Target, NADH:flavin oxidoreductase/NADH oxidase: MTDLETGRAAATLSRPFTVRGLTSRNRIAMAPMTRQFSPDGVPGRDVADYYTRRAAGGVGLIITEGTYIDHDSAGTSDRVPRFHGEDAFAGWADVVDSVHGAGGTIVPQLWHVGVTRTEGAPPVADAEPVGPSGVSLTGEPKGRAMTQKDLDDVIAAFADAAAAAERLGFDGVELHGAHGYLIDQFLWAGSNRRTDAYGGDLVARTRFAAEIVAACRAAVSDSFPLFFRMSQWKMNAYEAKLARTPAELDALLTPLAEAGVDVFHASTRRYWLPEFDDSDLNLAGWVKKISGRPTVTVGSVGLDGDFFSAFAGNGSGVTGVDQLLDRMERDEFDLVAVGRALIADPEWAAKTLHGRTGDITPFDAEMLKTLR

Starting minibinder: MLKELFDLYYEGKDAEAFAEVLAEFLKEDEGEDSSFYKAMKKQVENKDYTIDDLKFYFHALFVEGE

Predicted complex (target, then binder):
Amino acid sequence: MTDLETGRAAATLSRPFTVRGLTSRNRIAMAPMTRQFSPDGVPGRDVADYYTRRAAGGVGLIITEGTYIDHDSAGTSDRVPRFHGEDAFAGWADVVDSVHGAGGTIVPQLWHVGVTRTEGAPPVADAEPVGPSGVSLTGEPKGRAMTQKDLDDVIAAFADAAAAAERLGFDGVELHGAHGYLIDQFLWAGSNRRTDAYGGDLVARTRFAAEIVAACRAAVSDSFPLFFRMSQWKMNAYEAKLARTPAELDALLTPLAEAGVDVFHASTRRYWLPEFDDSDLNLAGWVKKISGRPTVTVGSVGLDGDFFSAFAGNGSGVTGVDQLLDRMERDEFDLVAVGRALIADPEWAAKTLHGRTGDITPFDAEMLKTLR
Amino acid sequence: MLKELFDLYYEGKDAEAFAEVLAEFLKEDEGEDSSFYKAMKKQVENKDYTIDDLKFYFHALFVEGE
């Protein structure tokens, strides 16, 4: 420890993380961030280099940008990578090989946008938006309600994508069950008005997600972990909640864990905020406590976070990561996902682990315009 | 303010209105000293954006929440 670099970050964040056949060399993950630099849905060399710079820069686990499963209504842009077709798969294989060559692990975030699809948008202009009830996230008529055949087709498409990810050499998959996209549209009472077995109370609303998880679990080997990204907040409603109490959170998590989720990725906009009264645990901490499964926390890590560390109520002048380290030392979650800070600085992980936080390049919104 | 911003994102037609609301929302959400707000404010002041830029920024910052 003293011969290279010392510090609290190295002692806590450098611990390896293992789930099934996946081993991340440390506790730092790259968060899934949509970038739209895959013309015709094909990730190119620039995409491979982008992820590889983060792996070479010390990131342990990369969760890719969302990538569309093989369903006509899954997408809303032809610049988002597809997770189907020989051309897109060749691009992804190059990404995997390059990231592994730099010592990183990598999982794709499998994605269906549901009713957030724009009518007439590529890649399949004729495909209707689909969701649980044929309504937009704000309740207006949009697209159509999914039939049993639609449900079966989407479940199979997720499973086929998971199997393909294993064949391509990915280290696992993440299912995008958050932010008001298709899976979350079924989970959230605000978007699911179904009266069949896929709607109703919270447990019934988990049925579609659980069937997807089970189908993915059956399609991949025992060595291949399944991550599930969930959120209370939705893109249209930051105050939304799937679960208002620990008991409701248990009702949400149990069907998903029993179906085969190995790791929950608890999406929050600010990782330091408590989820429920009478505890300082954030969502990831509560999910771990209730499910007994490893968790990923996320939300404003390493950004103007020096200011937000003080704002988060420590009040002691702690550094941007000191509260994060406190929580990890208490075993509240297992991985920390970093978003915009990693766009700004490909070496953010190494700089943080080695006590060089003064050298970190600050985030600037102009940086979103290229694959740095 | 989130509902208005989401409606402008969905409609995708009025870049100037979207830019102004997005900058104001970012100010409220992250504060005047945020590097995100400062960069967005500069782009709005210089009219250095397209509707696609603004949709991309909104998506990256507020739909994925990273």

All structures here, and all verdicts on whether a mutation strengthens, weakens or preserves binding, are computed rather than measured.

## Trial 1: Y10Q/E64D

With Y10Q/E64D in the binder, predicted binding is stronger, and this variant becomes the incumbent. On helix 1, Y10 grazes the target's T116 and K142, while Q10 grazes only K142. On helix 4, E64 has a hydrogen bond to target H176 and a salt bridge to R229, both of which the shorter D64 gives up. Binder E66 also loses its bridge to R229. These losses do not explain the improvement, and neither mutation can be credited alone.

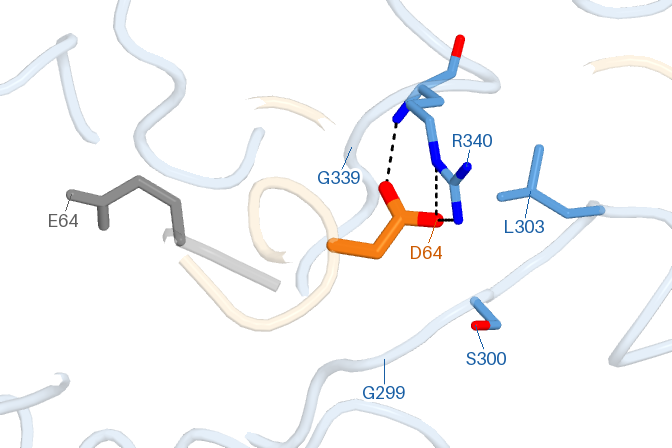
E64D near target S300, G339 and R340, with the old binder laid onto the new pose, the old side chain gray, the new one orange and target residues blue. Only one of the repeated predictions is pictured each time, with dashes for its possible hydrogen bonds; the description keeps to bonds found in a majority of the models.

## Trial 2: D48Y/G65N

The loop mutations D48Y/G65N leave the ranking about the same, so the incumbent stays. D48 has no lasting target contact, and Y48 only brushes target K369. Replacing G65 with asparagine adds a side chain that rests against target W233 and R269, and binder E66 regains its salt bridge to target R229. There seems to be room for larger residues here, but little reward.

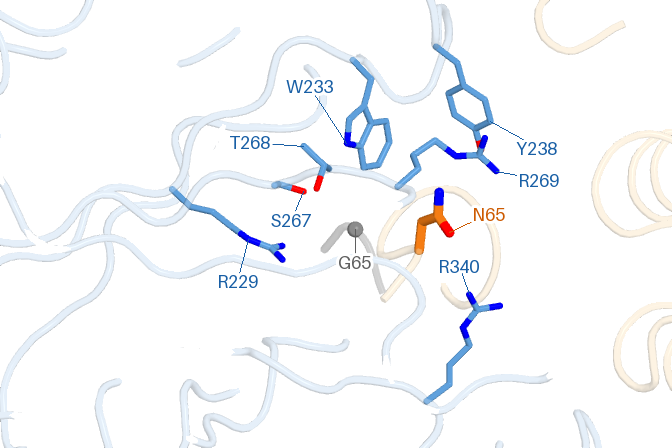
G65N among target residues including R229, W233 and R269.

## Trial 3: A39F

The modelled interaction gets stronger with A39F, which is carried forward. On helix 3, alanine hardly reaches target A365, whereas phenylalanine lies against A365, E366 and K369 on a target helix. Glutamate and lysine have hydrocarbon stems beneath their charged tips, so the ring probably helps by covering that nonpolar surface. Binder helix 1 also gains contacts with target M235, T116 and T118, although binder D29 loses its bonds to target R270.

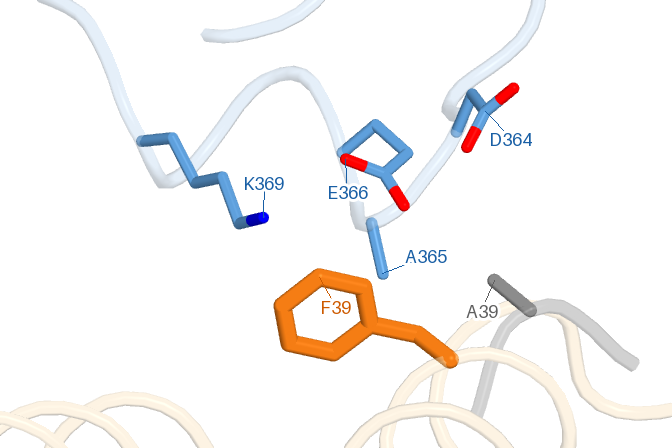
A39F beside target A365, E366 and K369.

## Trial 4: D29E/Y57R

D29E/Y57R ranks worse and is dropped. On helix 2, either acid at position 29 forms a salt bridge with target R269. On helix 4, Y57 skims target K369, while R57 settles against L368. Meanwhile, the helix 1 contacts gained in the previous trial disappear. That loss may account for the decline, but this trial cannot separate the two mutations.

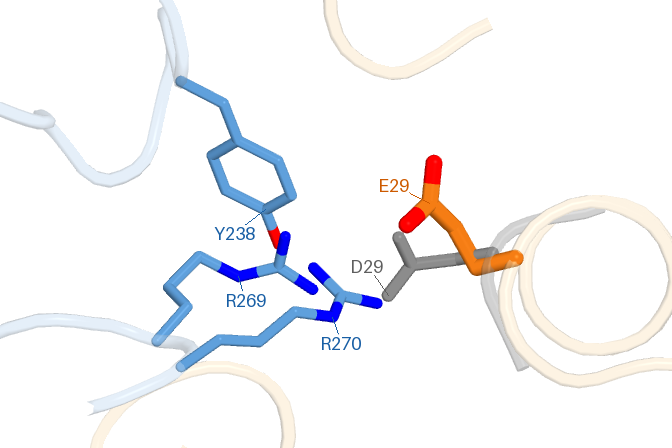
D29E with target Y238, R269 and R270.

## Trial 5: Q43W

Predicted binding is weaker with Q43W, so the incumbent keeps Q43. This helix 3 glutamine lightly touches target E366 and K369, and tryptophan manages only a glancing contact with K369. The binder shifts, separating its L2, F6 and S35 from target M235, T116 and A365, respectively, while its F36 and Y57 gain contacts. The bulky ring may disturb the fit without finding a useful surface of its own.

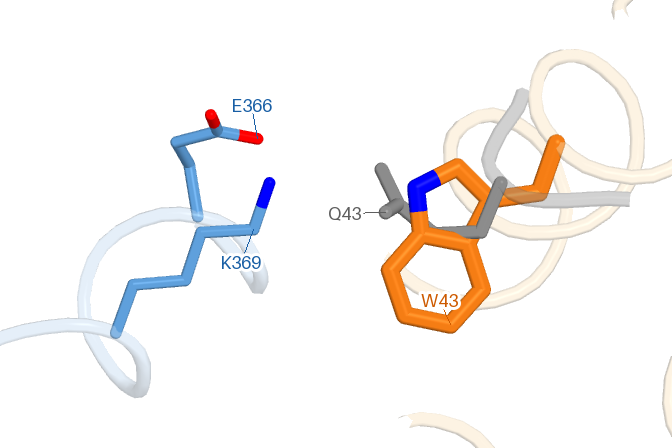
Q43W near target E366 and K369.

## Trial 6: K3S

K3S makes no real difference to predicted binding and is not kept. On helix 1, lysine leans on target T138, whereas the shorter serine just reaches T138 and N236. The lysine contact therefore appears to contribute little.

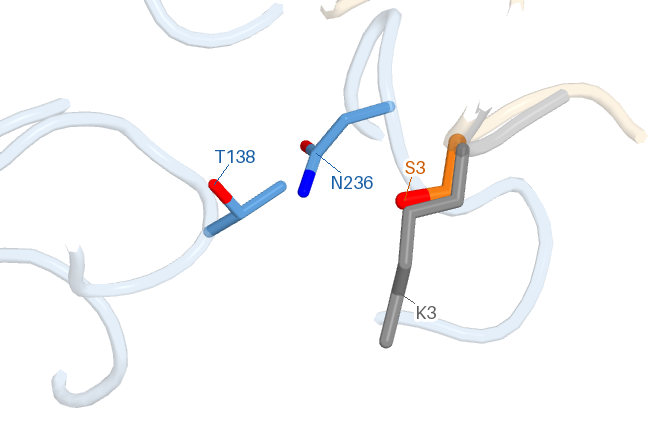
K3S beside target T138 and N236.

## Trial 7: A60D/L61F

A60D/L61F, on helix 4, ranks level with the incumbent, which stays. D60 retains alanine's backbone hydrogen bond to target R340 and its contact with L368, and adds a salt bridge to R340. F61, like the leucine it replaces, meets the target only lightly. Elsewhere, binder F36 and F62 gain contacts, but L2 comes away from target M235, N236 and A237. The gains and losses may cancel.

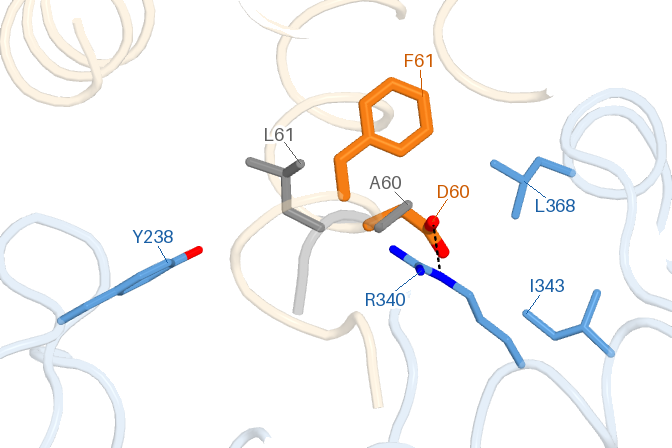
A60D/L61F with target Y238, R340, I343 and L368.

## Trial 8: S35K/F56W

The modelled interaction holds steady with S35K/F56W, and neither mutation is adopted. On helix 3, S35 hydrogen-bonds to the backbone of target A365, while K35 finds no stable partner. On helix 4, W56 keeps phenylalanine's contacts with target T34, R35 and L368, loses Q36, and adds a hydrogen bond to the L368 backbone, as its ring NH allows. The binder shifts and sheds helix 1 contacts, possibly offsetting any benefit.

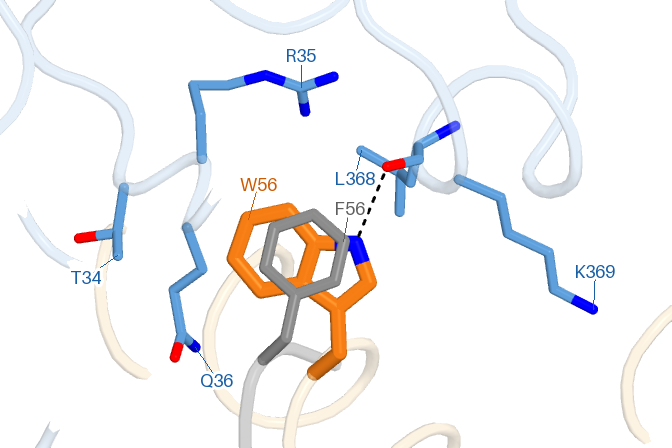
F56W among target T34, R35, Q36, L368 and K369.

## Trial 9: K55Q

K55Q ranks better and becomes the incumbent. Both lysine and glutamine at this helix 4 position hydrogen-bond to target T118, so the direct contact does not explain the result. The gain may be indirect: binder D7 now hydrogen-bonds to target T138, and binder F36 rests against target R340.

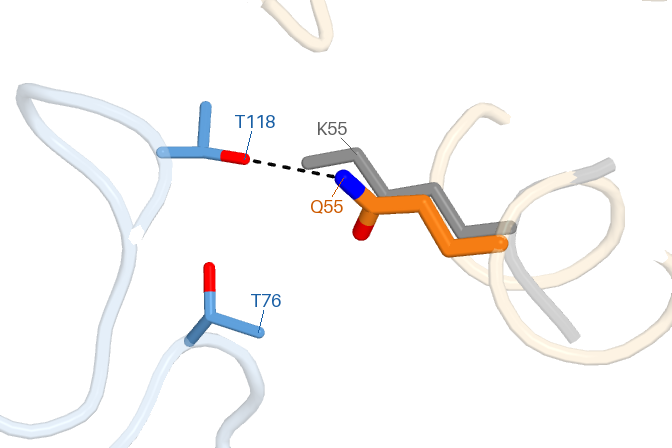
K55Q near target T76 and T118.

## Trial 10: L61D/E66T

With L61D/E66T, predicted binding is far weaker, and the pair is discarded. L61 only brushes target R340, whereas D61 forms a salt bridge with it. At the binder's tail, E66 has no steady partner, while T66 contacts target M33 and G339 and makes a backbone hydrogen bond with S300. However, binder L2, F6 and D7 lose contacts.

Aspartate suits helices less well than leucine and is costly to remove from water, which might outweigh its salt bridge. Neither mutation is isolated, though, and the contacts alone do not explain so large a drop.

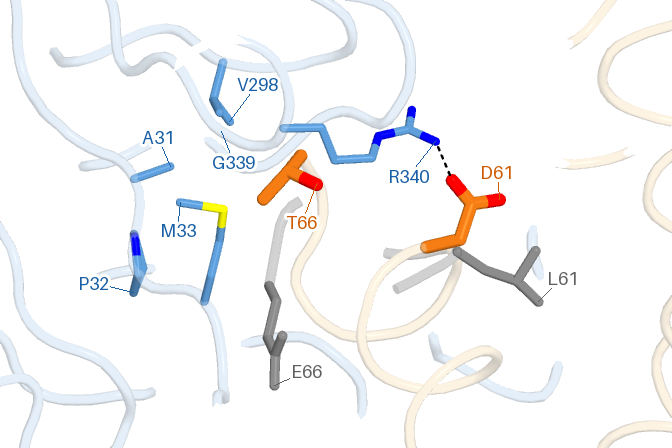
L61D/E66T near target M33, G339 and R340, with the old binder laid onto the new pose.

## Trial 11: F36V/F62I

F36V/F62I strengthens the modelled interaction, and both mutations are carried forward. On helix 3, F36 lies against target R340, A365 and L368, whereas valine makes only light contacts. On helix 4, F62 contacts target W233, M235 and Y238, and isoleucine keeps just Y238.

Elsewhere, binder Q10 trades its hydrogen bond with target T118 for one to the T116 backbone, and the backbone of binder L61 bonds to target R340. Smaller nonpolar side chains may let the binder seat better, though each mutation's share is unknown.

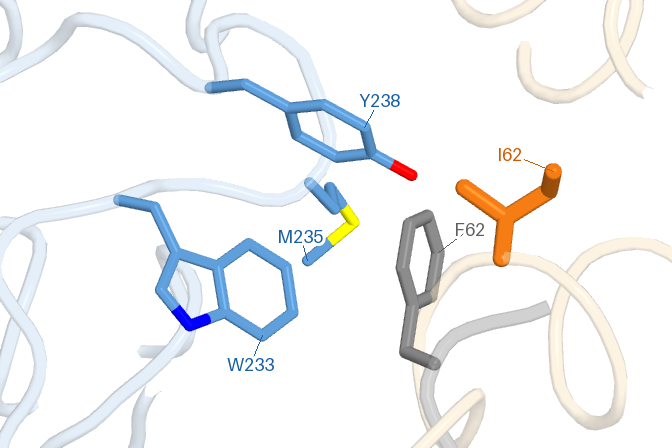
F62I beside target W233, M235 and Y238.

## Trial 12: H59E

Predicted binding is essentially unchanged by H59E, so H59 remains. This helix 4 histidine sits against target W111 and hydrogen-bonds to Y181. Glutamate bonds to target Q36 instead, suggesting that one polar arrangement can substitute for another here.

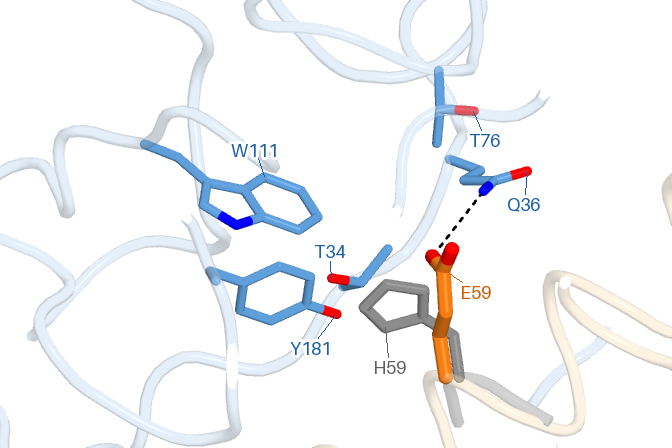
H59E among target residues including Q36, W111 and Y181.

## Trial 13: V63I/E66G

V63I/E66G ranks about the same, leaving the incumbent in place. On helix 4, valine and isoleucine both nestle against target H179, Y181 and M235, so the extra carbon finds no new partner. In the incumbent, E66 contacts target G299 and shares a backbone hydrogen bond with S300, while G66 only skims that region. The terminal side chain appears dispensable, at least in this pairing.

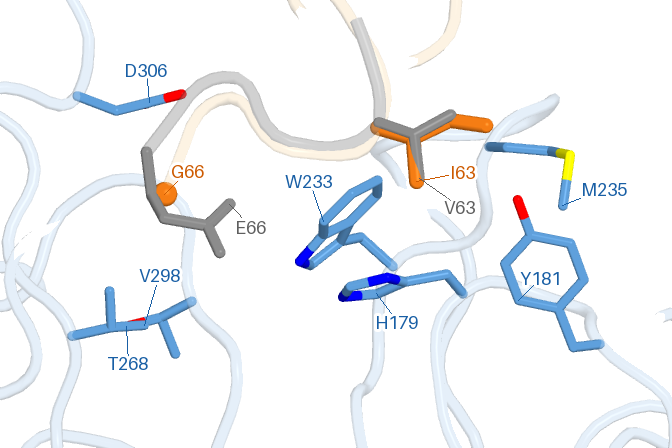
V63I/E66G near target H179, Y181, M235 and V298.

## Trial 14: E30V

E30V has no clear effect on the modelled interaction and is not retained. On helix 2, E30 forms a salt bridge with target R340, and valine has no lasting target contact. The bridge may be worth little, as is common where water competes for charges, or a new hydrogen bond from the backbone of binder I62 to target Y238 may compensate.

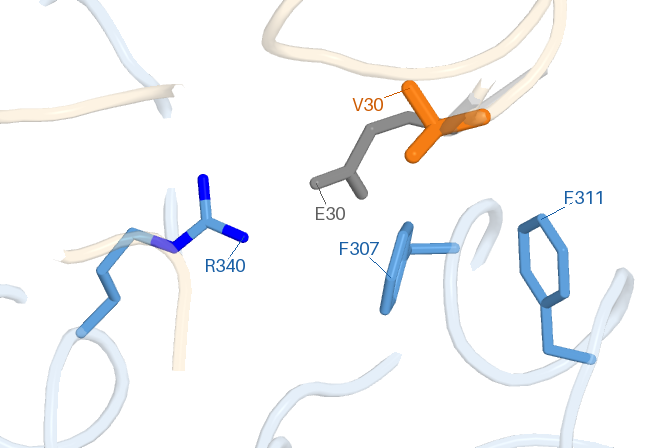
E30V with target F307, F311 and R340.

## Trial 15: D29E

On its own, D29E ranks alongside the incumbent, which keeps D29. The longer acid preserves the salt bridge to target R269, while helix 1 contacts rearrange and binder E30 loses its bridge to target R340. This points to Y57R as the likelier cause of the decline in trial 4, although the surrounding design has since changed.

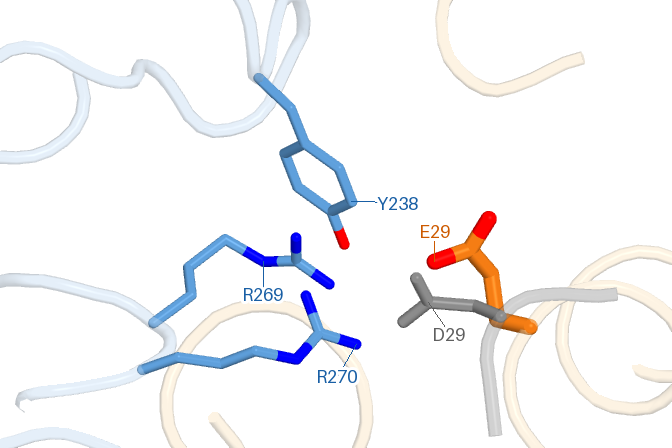
D29E beside target Y238, R269 and R270.

## Trial 16: Q55R/H59N

Predicted binding stays much the same with Q55R/H59N, and the pair is set aside. Q55 by now only grazes target T118, and arginine makes fuller contact. N59 gives up histidine's hold on target W111 and Y181, leaving faint contacts with Q36 and Y181. Binder Q10 also loses its hydrogen bonds to target T116 and K142. Either R55 compensates or these contacts matter little.

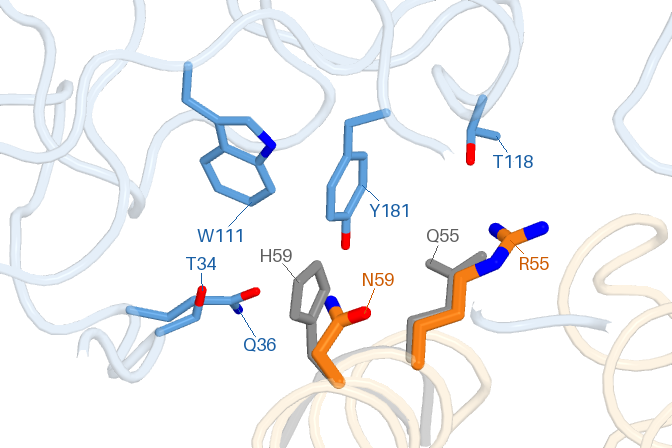
Q55R/H59N with target Q36, W111, T118 and Y181.

## Trial 17: D7T

D7T leaves the ranking about where it is, and the incumbent stands. On helix 1, D7 is at the edge of contact with target T138, and threonine has no stable partner. Binder Q10 again parts from target T116 without evident cost, suggesting that neither contact is essential.

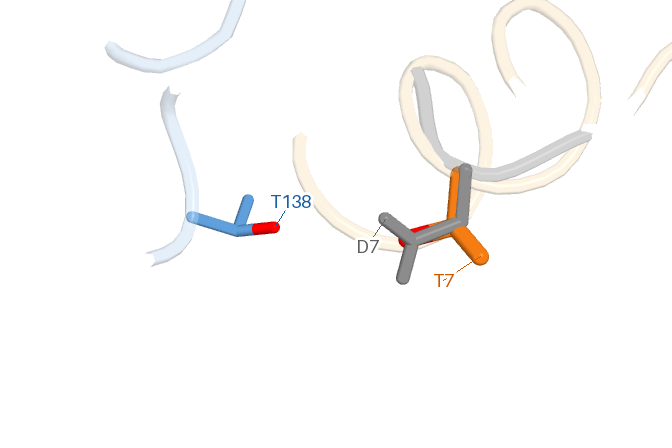
D7T near target T138.

## What the predictions favor

The best design overall comes from trial 11. It carries Y10Q/F36V/A39F/K55Q/F62I/E64D, ranks far better than the start and has a confidently predicted interface.

Final binder: MLKELFDLYQEGKDAEAFAEVLAEFLKEDEGEDSSVYKFMKKQVENKDYTIDDLQFYFHALIVDGE

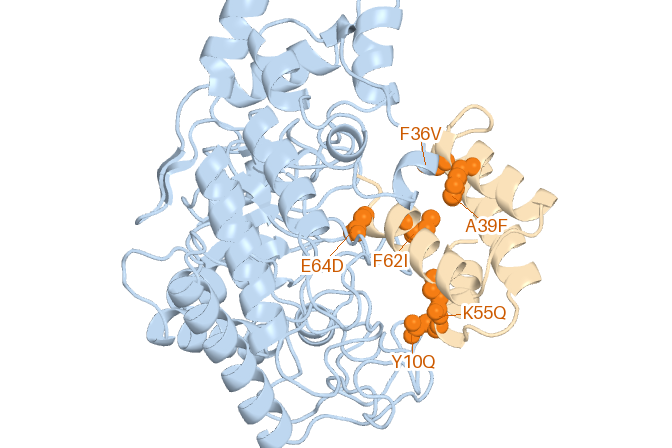
The whole final complex, with the target pale blue, the binder pale orange and side chains that differ from the start as orange spheres.

Binder helix 4 carries much of the modelled interface, largely through nonpolar side chains. An aromatic at 56 meets target R35, F58 meets M235, and A60 and L61 meet L368. Branched residues at binder positions 62 and 63 fit against target Y238 and the H179, Y181 and M235 patch, respectively. Binder L2, F6 and F25 also cover the target's M235–Y238 loop, although no trial varies them.

The clearest preferences are for phenylalanine over alanine at binder position 39, facing target A365, E366 and K369, and glutamine over lysine at binder position 55. The predictions also favor the compact V36 and I62 together, and Q10 together with D64. Either acid at binder position 29 pairs with target R269, while binder positions 3, 7, 30 and 59 tolerate the substitutions tried.

The predictions disfavor Q43W, probably Y57R, and above all L61D/E66T. Neither variant that adds a salt bridge to target R340 ranks better, so a new charge pair is a poor guide by itself. In these models, the target favors well-sized nonpolar side chains that fit without unsettling the rest of the binder.